# A Nanobody Against the Strands and Loops of an OB-Fold Protein

The surface this nanobody covers is a stretch of β-strands bearing valine, methionine and tyrosine side chains, bordered by polar loops and part of a helix. It belongs to a Zn-ribbon domain-containing OB-fold protein from Sphingomonas daechungensis. All structures and effects on binding described here come from computational prediction, not from laboratory measurement.

Target sequence: MGPEQQWREALGRGEFRLQRAIASGRVFFPPRVAEPGTGDRDWEWVSASGEGVVHSVTVVNPRPPEDAYAVVLVDLAEEVRVMSNVVGVAPNQIHIGMPVRATIRGRGTNAILLFEPA

Starting nanobody: QVQLVESGGGLVQAGASLRLSCAASGSISSVLILGVGWYRQAPGKQRELVAAINSFDDKANYADSVKGRFTISRDRAKNMVYLQMNSLKPEDTAVYYCNFRYFGDGKVYESWGQGTQVTVSS

Here is the predicted structure of the unmutated complex.
């Protein structure tokens, strides 16, 4: 079972995990077989704090009847960047520097990692 | 970069059910899936929305003509999308297309499948 599937199964249990390379101590995301830049295959799963700040916001306006939504890049406290959305607020209330916290919607095979205002 | 393959179409009598499936593959892990859906096109008509799911709130939207009869669902881990079609009518006859909308490289993209024929005889 590869790292991506391991990550998805943990998410399905309500657990947000990140990889940390043993030698460098660096955290990395998305899930990979080896640390980016070094190729180091000696890493471990760690629990993510879920703490982050919005780095960028793109508002997408789909065709009716779908509502507008945001695509954000979130900088986590662990110094990795995640592409997702901020829920629980209108897209026009999402701004760069906004503090956010990870939240997992759903369980099992349909779990998805999202963010909400901290 | 995201490829879609539909299946499950066929010829059925009015009142019957069919289940369509859509398998996504390719560069799925490098993009953010924004939404998934089913569209249809009957001969001589424009392609129209049948059902769609927004990836962030899982809200399903349906065309009025299929509400209560069709159900869209998905499996994120398997990258599958389904359309359960109950109480089929001759006017549901069309080619059905799967659609994925996704964000990558700062842009929104769409992928479409090849289509699967659904024919409902009276």
């Amino acid at each position: 079972m590869g790292p991506e599937q391991q990550w998805r199964e943990a998410l399905g249990r309500g657990e947000f995990r990140l990889q940390r390379a043993i030698a460098s101590g660096r955290v990395f995301f998305p899930p990979r077989v080896a640390e980016p830049g070094t190729g180091d295959r000696d890493w471990e799963w760690v629990s993510a704090s879920g703490e982050g700040v919005v780095h960028s916001v793109t508002v997408v306006n789909p065709r009716p009847p779908e509502d507008a939504y945001a695509v954000v890049l979130v900088d986590l406290a662990e110094e990795v960047r995640v592409m997702s959305n901020v829920v629980g607020v209108a897209p026009n209330q999402i701004h760069i520097g906004m503090p956010v916290r990870a939240t997992i919607r759903g369980r099992g095979t349909n779990a998805i990692l999202l963010f909400e205002p901290a | 970069q995201v490829q879609l393959v539909e299946s499950g179409g066929g010829l059925v009598q009015a009142g019957a059910s069919l289940r369509l499936s859509c398998a996504a593959s390719g560069s799925i892990s490098s993009v953010l899936i924004l939404g998934v859906g089913w569209y249809r096109q009957a001969p001589g008509k424009q392609r129209e929305l049948v059902a769609a799911i927004n990836s962030f709130d899982d809200k399903a939207n349906y065309a009025d003509s299929v509400k209560g009869r069709f159900t869209i669902s998905r499996d994120r881990a398997k990258n599958m999308v389904y359309l359960q079609m109950n109480s089929l009518k001759p006017e549901d006859t069309a080619v059905y297309y799967c659609n994925f909308r996704y964000f990558g490289d700062g842009k929104v993209y769409e992928s479409w499948g090849q289509g699967t024929q659904v024919t409902v005889s009276s």

Numbering is sequential along each chain and follows no antibody scheme. Each round mutates the parent sequence, the best design so far, and is judged against it.

## CDR2 and CDR1 over the strands and rim

Round 1 changes Phe56 to Ile in the binder's CDR2. The phenylalanine rests on target Tyr69, Asn85 and Leu114, and its backbone hydrogen-bonds to Arg105. Per the model, binding moves upward, and the mutation is kept. Isoleucine gives up Leu114 but retains the rest, so a more compact hydrophobic group may simply fit more easily.

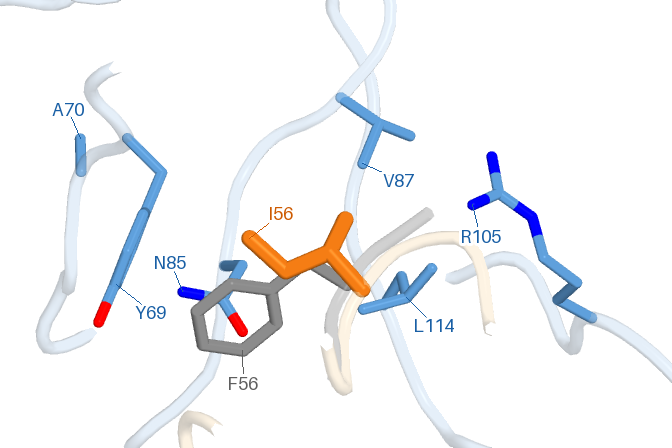
Phe56 to Ile, with the old side chain gray, the new one orange, and target residues including Tyr69, Asn85 and Leu114 blue. Each close-up shows one of several predicted models, with close polar atoms joined by dashes; the text goes by what most predictions agree on, which may be fewer bonds.

Round 2 changes Ile28 to Tyr and Leu32 to Ile in CDR1. Ile28 has no lasting contact, while Leu32 lies against target Val71, Met83 and Ser84. The variant shows a large computed loss in affinity. Tyr28 finds no partner, Ile32 misses Val71, and binder Arg76 loses a backbone hydrogen bond to target Thr109. Either mutation could be responsible.

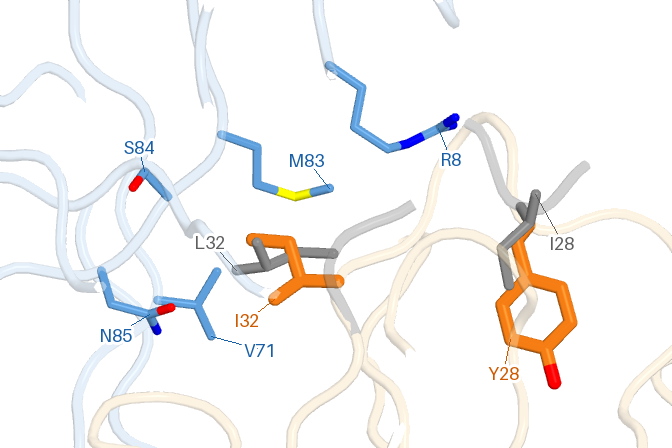
Ile28 to Tyr and Leu32 to Ile, with target Arg8, Val71, Met83 and Ser84.

Round 3 changes Asn54 to Tyr in CDR2, where the asparagine only grazes target Glu66. Predicted affinity falls. The tyrosine meets Glu66 and Tyr69 and hydrogen-bonds to the target's Asp67 backbone. However, binder Ile56 trades Tyr69 for target Val87, and binder Arg76 loses its bond to Thr109, suggesting that the ring displaces its neighbours.

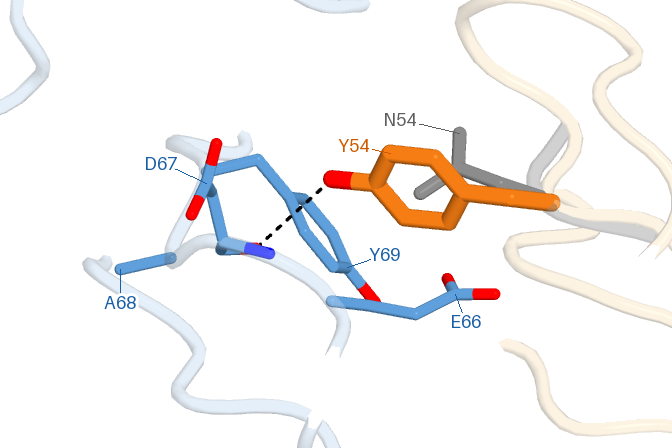
Asn54 to Tyr, with target Glu66, Asp67 and Tyr69.

Round 4 changes Ser29 to Asp in CDR1, where the serine brushes target Glu4 and Pro30. Modelled in complex, the variant seems a weaker binder. Aspartate presses against Glu4, probably repelling its like charge, and the bond between binder Arg76 and target Thr109 is again lost.

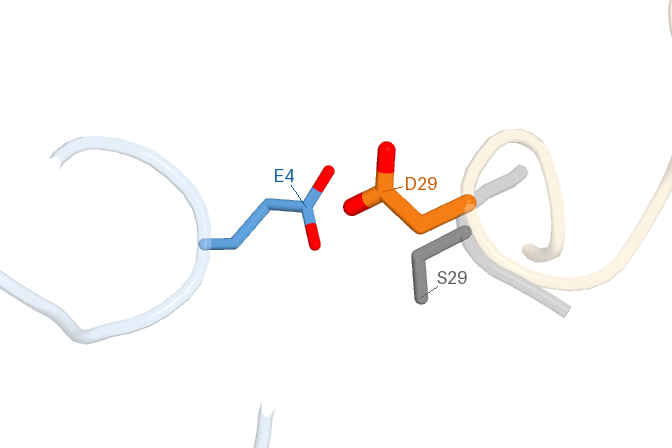
Ser29 to Asp, with target Glu4.

Round 5 changes the adjacent Ser30 to Tyr, replacing a residue that scarcely reaches target Met83. Predicted engagement persists about unchanged, and the parent sequence stays. The ring finds target Pro30, a contact apparently worth little.

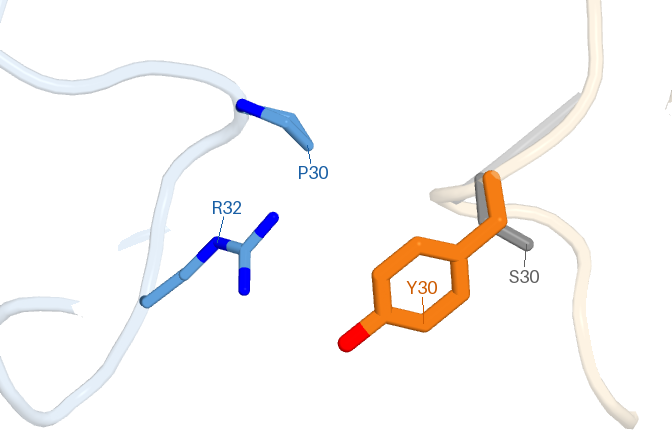
Ser30 to Tyr, with target Pro30 and Arg32.

Round 6 changes Asp57 to Glu in CDR2, where the aspartate lightly touches target Arg105. The takeaway is that predicted binding holds steady, so the mutation is not kept. Glutamate lies near the like charge of target Asp67, while binder Asn54 gains a hydrogen bond to target Glu66. The two effects may cancel.

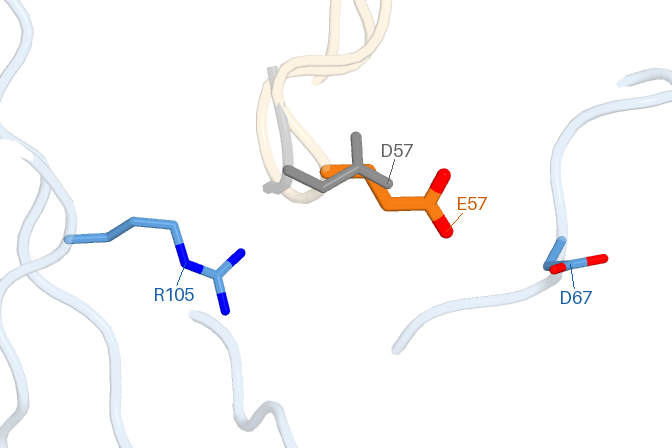
Asp57 to Glu, with target Asp67 and Arg105.

## In and around the Val71 and Met83 patch

Round 7 changes Phe103 to Ile in CDR3, where the ring covers target Thr58, Val71 and Met83. Per the model, binding moves sharply downward. The nanobody can no longer be placed reliably, so its contacts are unknown. Isoleucine is hydrophobic too, but probably cannot span the same patch.

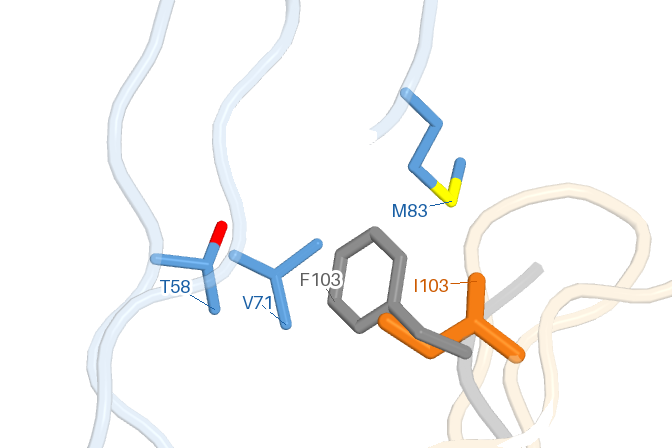
Phe103 to Ile, with target Thr58, Val71 and Met83.

Round 8 changes Ala60 to Thr, at a CDR2 position without sustained target contact. The variant shows a computed gain in affinity, and Thr60 joins Ile56 in the parent sequence. Threonine has no steady partner either, so the contacts do not explain the gain.

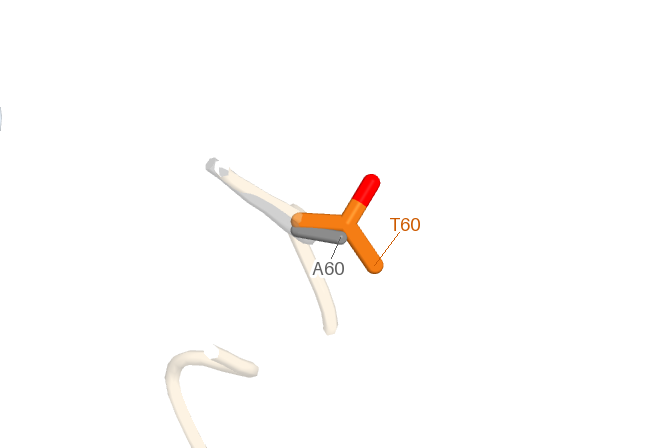
Ala60 to Thr, with no target residue near enough to draw.

Round 9 changes binder Leu32 to Ile alone, over target Val71, Met83 and Ser84. Predicted affinity drops. Isoleucine keeps only Met83, and binder Asp75 parts from target Thr109. The two side chains are isomers, so shape is the likely cause: isoleucine branches closer to the backbone.

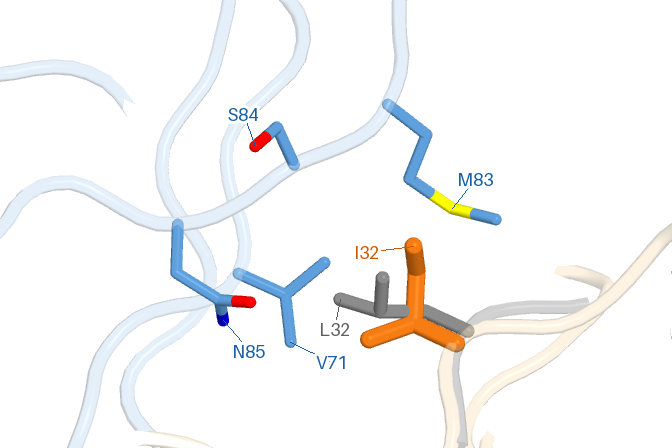
Leu32 to Ile, with target Val71, Met83, Ser84 and Asn85.

Round 10 changes binder Asp57 to Glu, near target Arg105, and Phe103 to Leu, over target Thr58, Val71 and Met83. The modelled variant seems a far weaker binder, and no dependable arrangement emerges. Because Glu57 alone makes little difference in an earlier parent sequence, the missing ring is the likelier cause.

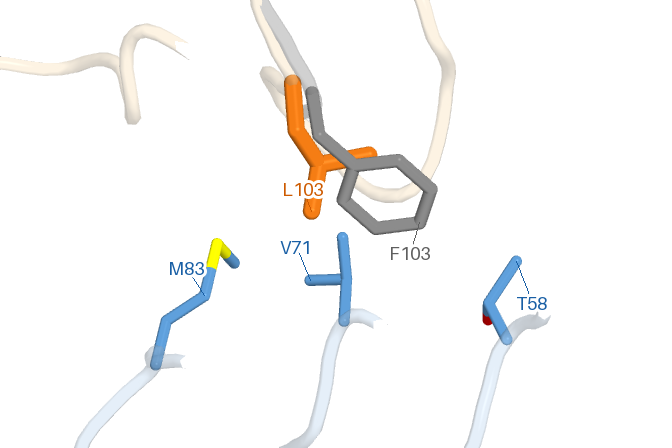
Phe103 to Leu, with target Thr58, Val71 and Met83.

Round 11 changes binder Leu32 to Met, again over target Val71, Met83 and Ser84. Predicted engagement wanes. Methionine keeps those partners and adds Asn85, so the contacts do not account for the loss. Its flexible chain may be costlier to hold still.

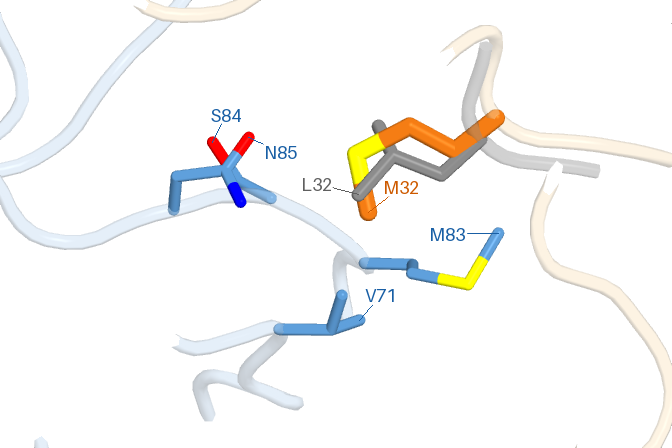
Leu32 to Met, with target Val71, Met83, Ser84 and Asn85.

Round 12 changes binder Ser30 to His and Phe103 to Ser. The old serine skims target Met83, and the ring covers Thr58, Val71 and Met83. The upshot is that predicted binding deteriorates greatly. His30 has no stable contact, Ser103 hardly reaches the patch, and binder Leu32 loses Val71. New contacts elsewhere, including a backbone hydrogen bond from binder Gly106 to Thr58, apparently cannot replace the ring.

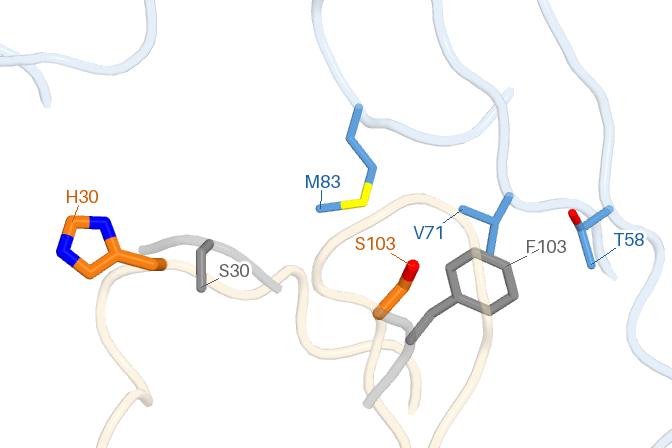
Ser30 to His and Phe103 to Ser, with target Thr58, Val71 and Met83.

## CDR3 and the edges of the site

Round 13 changes Arg101 to Lys in CDR3. The arginine forms a salt bridge with target Glu66 and a hydrogen bond to Tyr69. Per the model, binding moves neither up nor down, and arginine stays. Lysine keeps the salt bridge without the hydrogen bond, while binder Phe103 gains target Val60. The charge may be what matters most here.

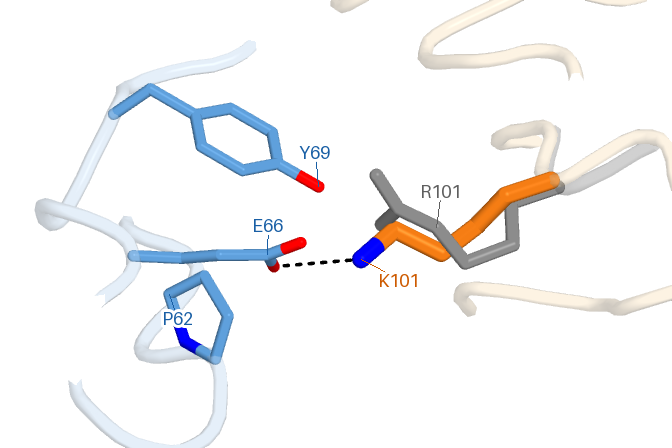
Arg101 to Lys, with target Pro62, Glu66 and Tyr69.

Round 14 changes binder Phe103 to Val, over target Thr58, Val71 and Met83. The variant shows a large computed loss in affinity, with no trustworthy placement. As with isoleucine and leucine, an aliphatic group seems a poor substitute for the broad, flat ring.

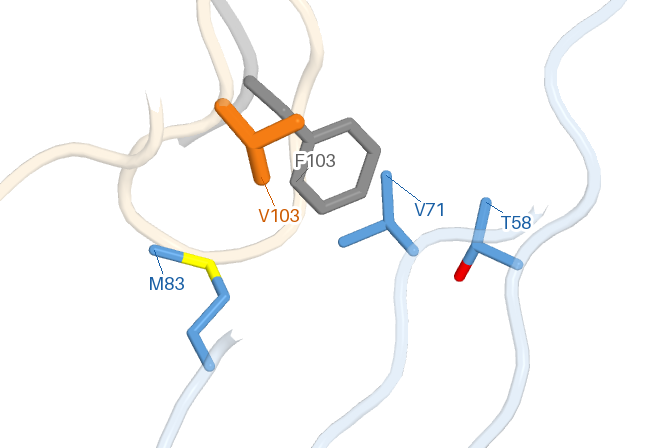
Phe103 to Val, with target Thr58, Val71 and Met83.

Round 15 changes Ser29 to Phe in CDR1, where the serine just reaches target Glu4. Predicted affinity is about level, and serine stays. The ring lies against target Glu4, Trp7, Arg8, Pro30 and Pro31, and binder Phe103 gains target Val60. Added contact at this edge seems to bring no net benefit.

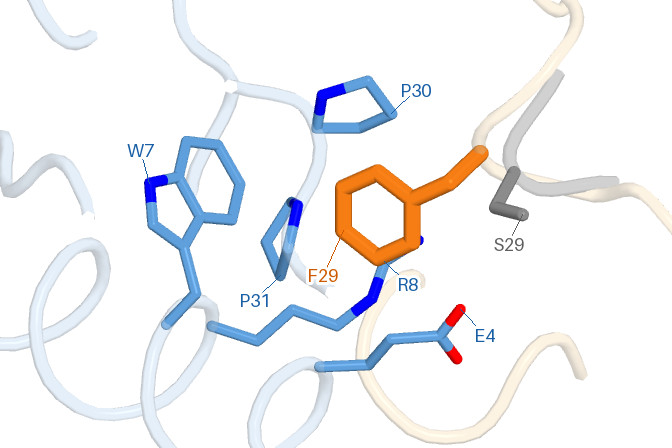
Ser29 to Phe, with target Glu4, Trp7, Arg8, Pro30 and Pro31.

Round 16 changes Val108 to Trp in CDR3, where the valine leans on target Val60. Modelled in complex, the variant seems a weaker binder. Tryptophan still touches only Val60, although binder Leu34, Asn61 and Phe103 gain contacts. The cause is unclear, but the indole may be too bulky for the spot.

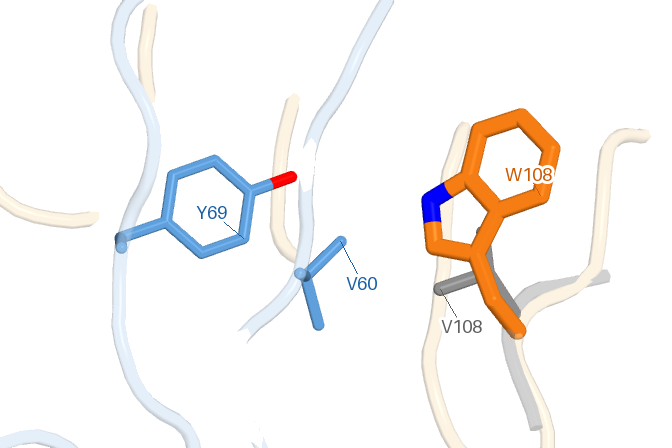
Val108 to Trp, with target Val60 and Tyr69.

## From Tyr69 across to Met83

Round 17 changes binder Leu34 to Met and Asn54 to Tyr. The leucine, in CDR1, rests on target Tyr69, and the asparagine grazes Glu66. Predicted engagement weakens. Met34 keeps Tyr69, Tyr54 lies against Glu66, and binder Asp57 approaches the like charge of target Asp67. Round 3 casts suspicion on the tyrosine, though methionine may contribute.

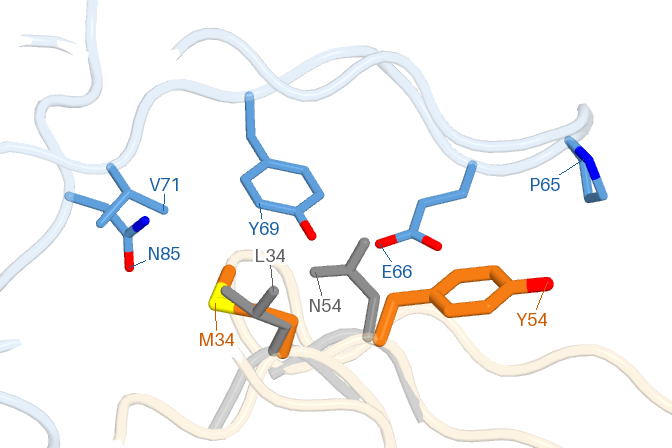
Leu34 to Met and Asn54 to Tyr, with target Glu66, Tyr69 and Val71.

Round 18 changes binder Ser30 to Ala, at the fringe of target Met83. In short, predicted binding holds steady, and serine stays. Alanine makes the same faint contact, suggesting that the hydroxyl contributes little.

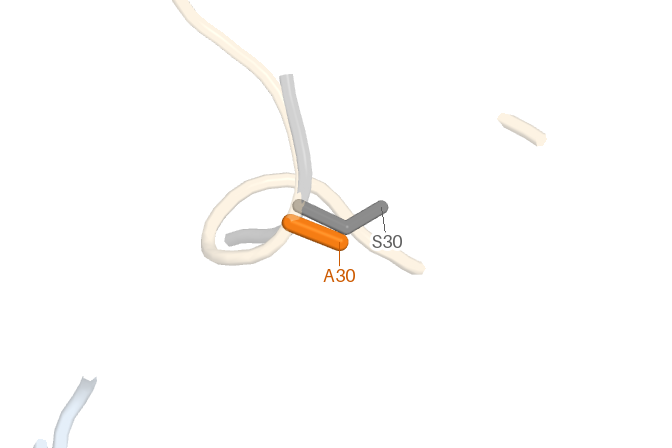
Ser30 to Ala, with no target residue near enough to draw.

Round 19 changes binder Leu32 to Arg and Tyr102 to Val. The leucine contacts target Val71, Met83 and Ser84, while the CDR3 tyrosine has no steady partner. Per the model, binding moves upward, and both mutations are kept. Arginine lies along Met83 and Ser84 and hydrogen-bonds to target Ser84, Asn85 and the Leu113 backbone. Binder Leu34 takes up Val71, and binder Asn54 settles against target Glu66. Arginine plausibly combines a stem that packs with a tip that reaches polar groups, but neither mutation is tested alone.

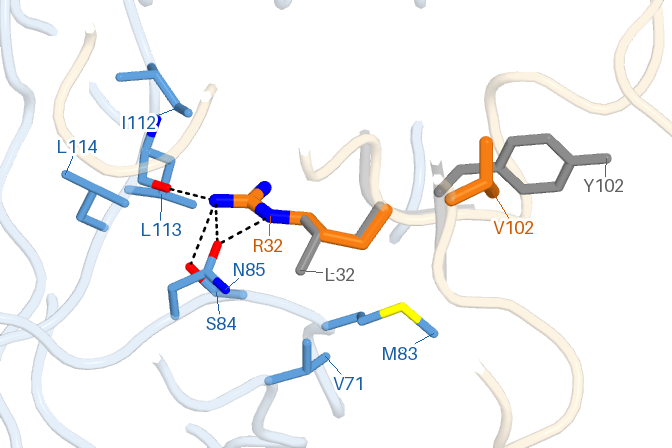
Leu32 to Arg and Tyr102 to Val, with target Val71, Met83, Ser84, Asn85 and Leu113.

## The interface as a whole

The best design carries Leu32 to Arg, Phe56 to Ile, Ala60 to Thr and Tyr102 to Val. It is predicted to bind far better than the starting nanobody, with a confidently modelled interface.

Final sequence: QVQLVESGGGLVQAGASLRLSCAASGSISSVRILGVGWYRQAPGKQRELVAAINSIDDKTNYADSVKGRFTISRDRAKNMVYLQMNSLKPEDTAVYYCNFRVFGDGKVYESWGQGTQVTVSS

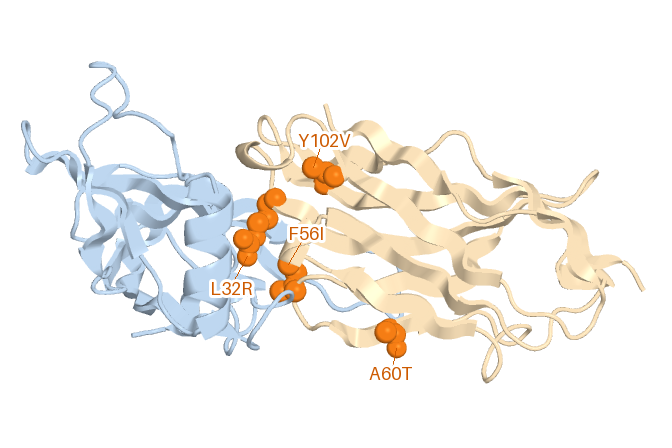
The whole final complex, with the target pale blue, the binder pale orange and the mutated side chains as orange spheres.

The predictions most clearly favor a phenylalanine ring at binder position 103, over target Thr58, Val71 and Met83. At position 32, they prefer leucine to isoleucine or methionine, and a hydrogen-bonding arginine does better still when paired with Val102. They also favor a compact hydrophobic residue at 56 and, for unexplained reasons, threonine at 60. Either arginine or lysine at 101 supplies a positive charge for target Glu66.

Binder Leu34 and Val108 extend the hydrophobic contact. Binder Asp58 and Lys59 form salt bridges with target Arg105 and Asp67, respectively, and framework residues 74 to 77 hold the target's Thr109 and Asn110 loop, although no mutation tests these salt bridges or framework contacts.

The predictions argue against smaller side chains at binder position 103, a negative charge at 29 beside target Glu4, and bulky rings at 54 or 108. Aromatic groups at 29 or 30 are tolerated, but bring no expected gain.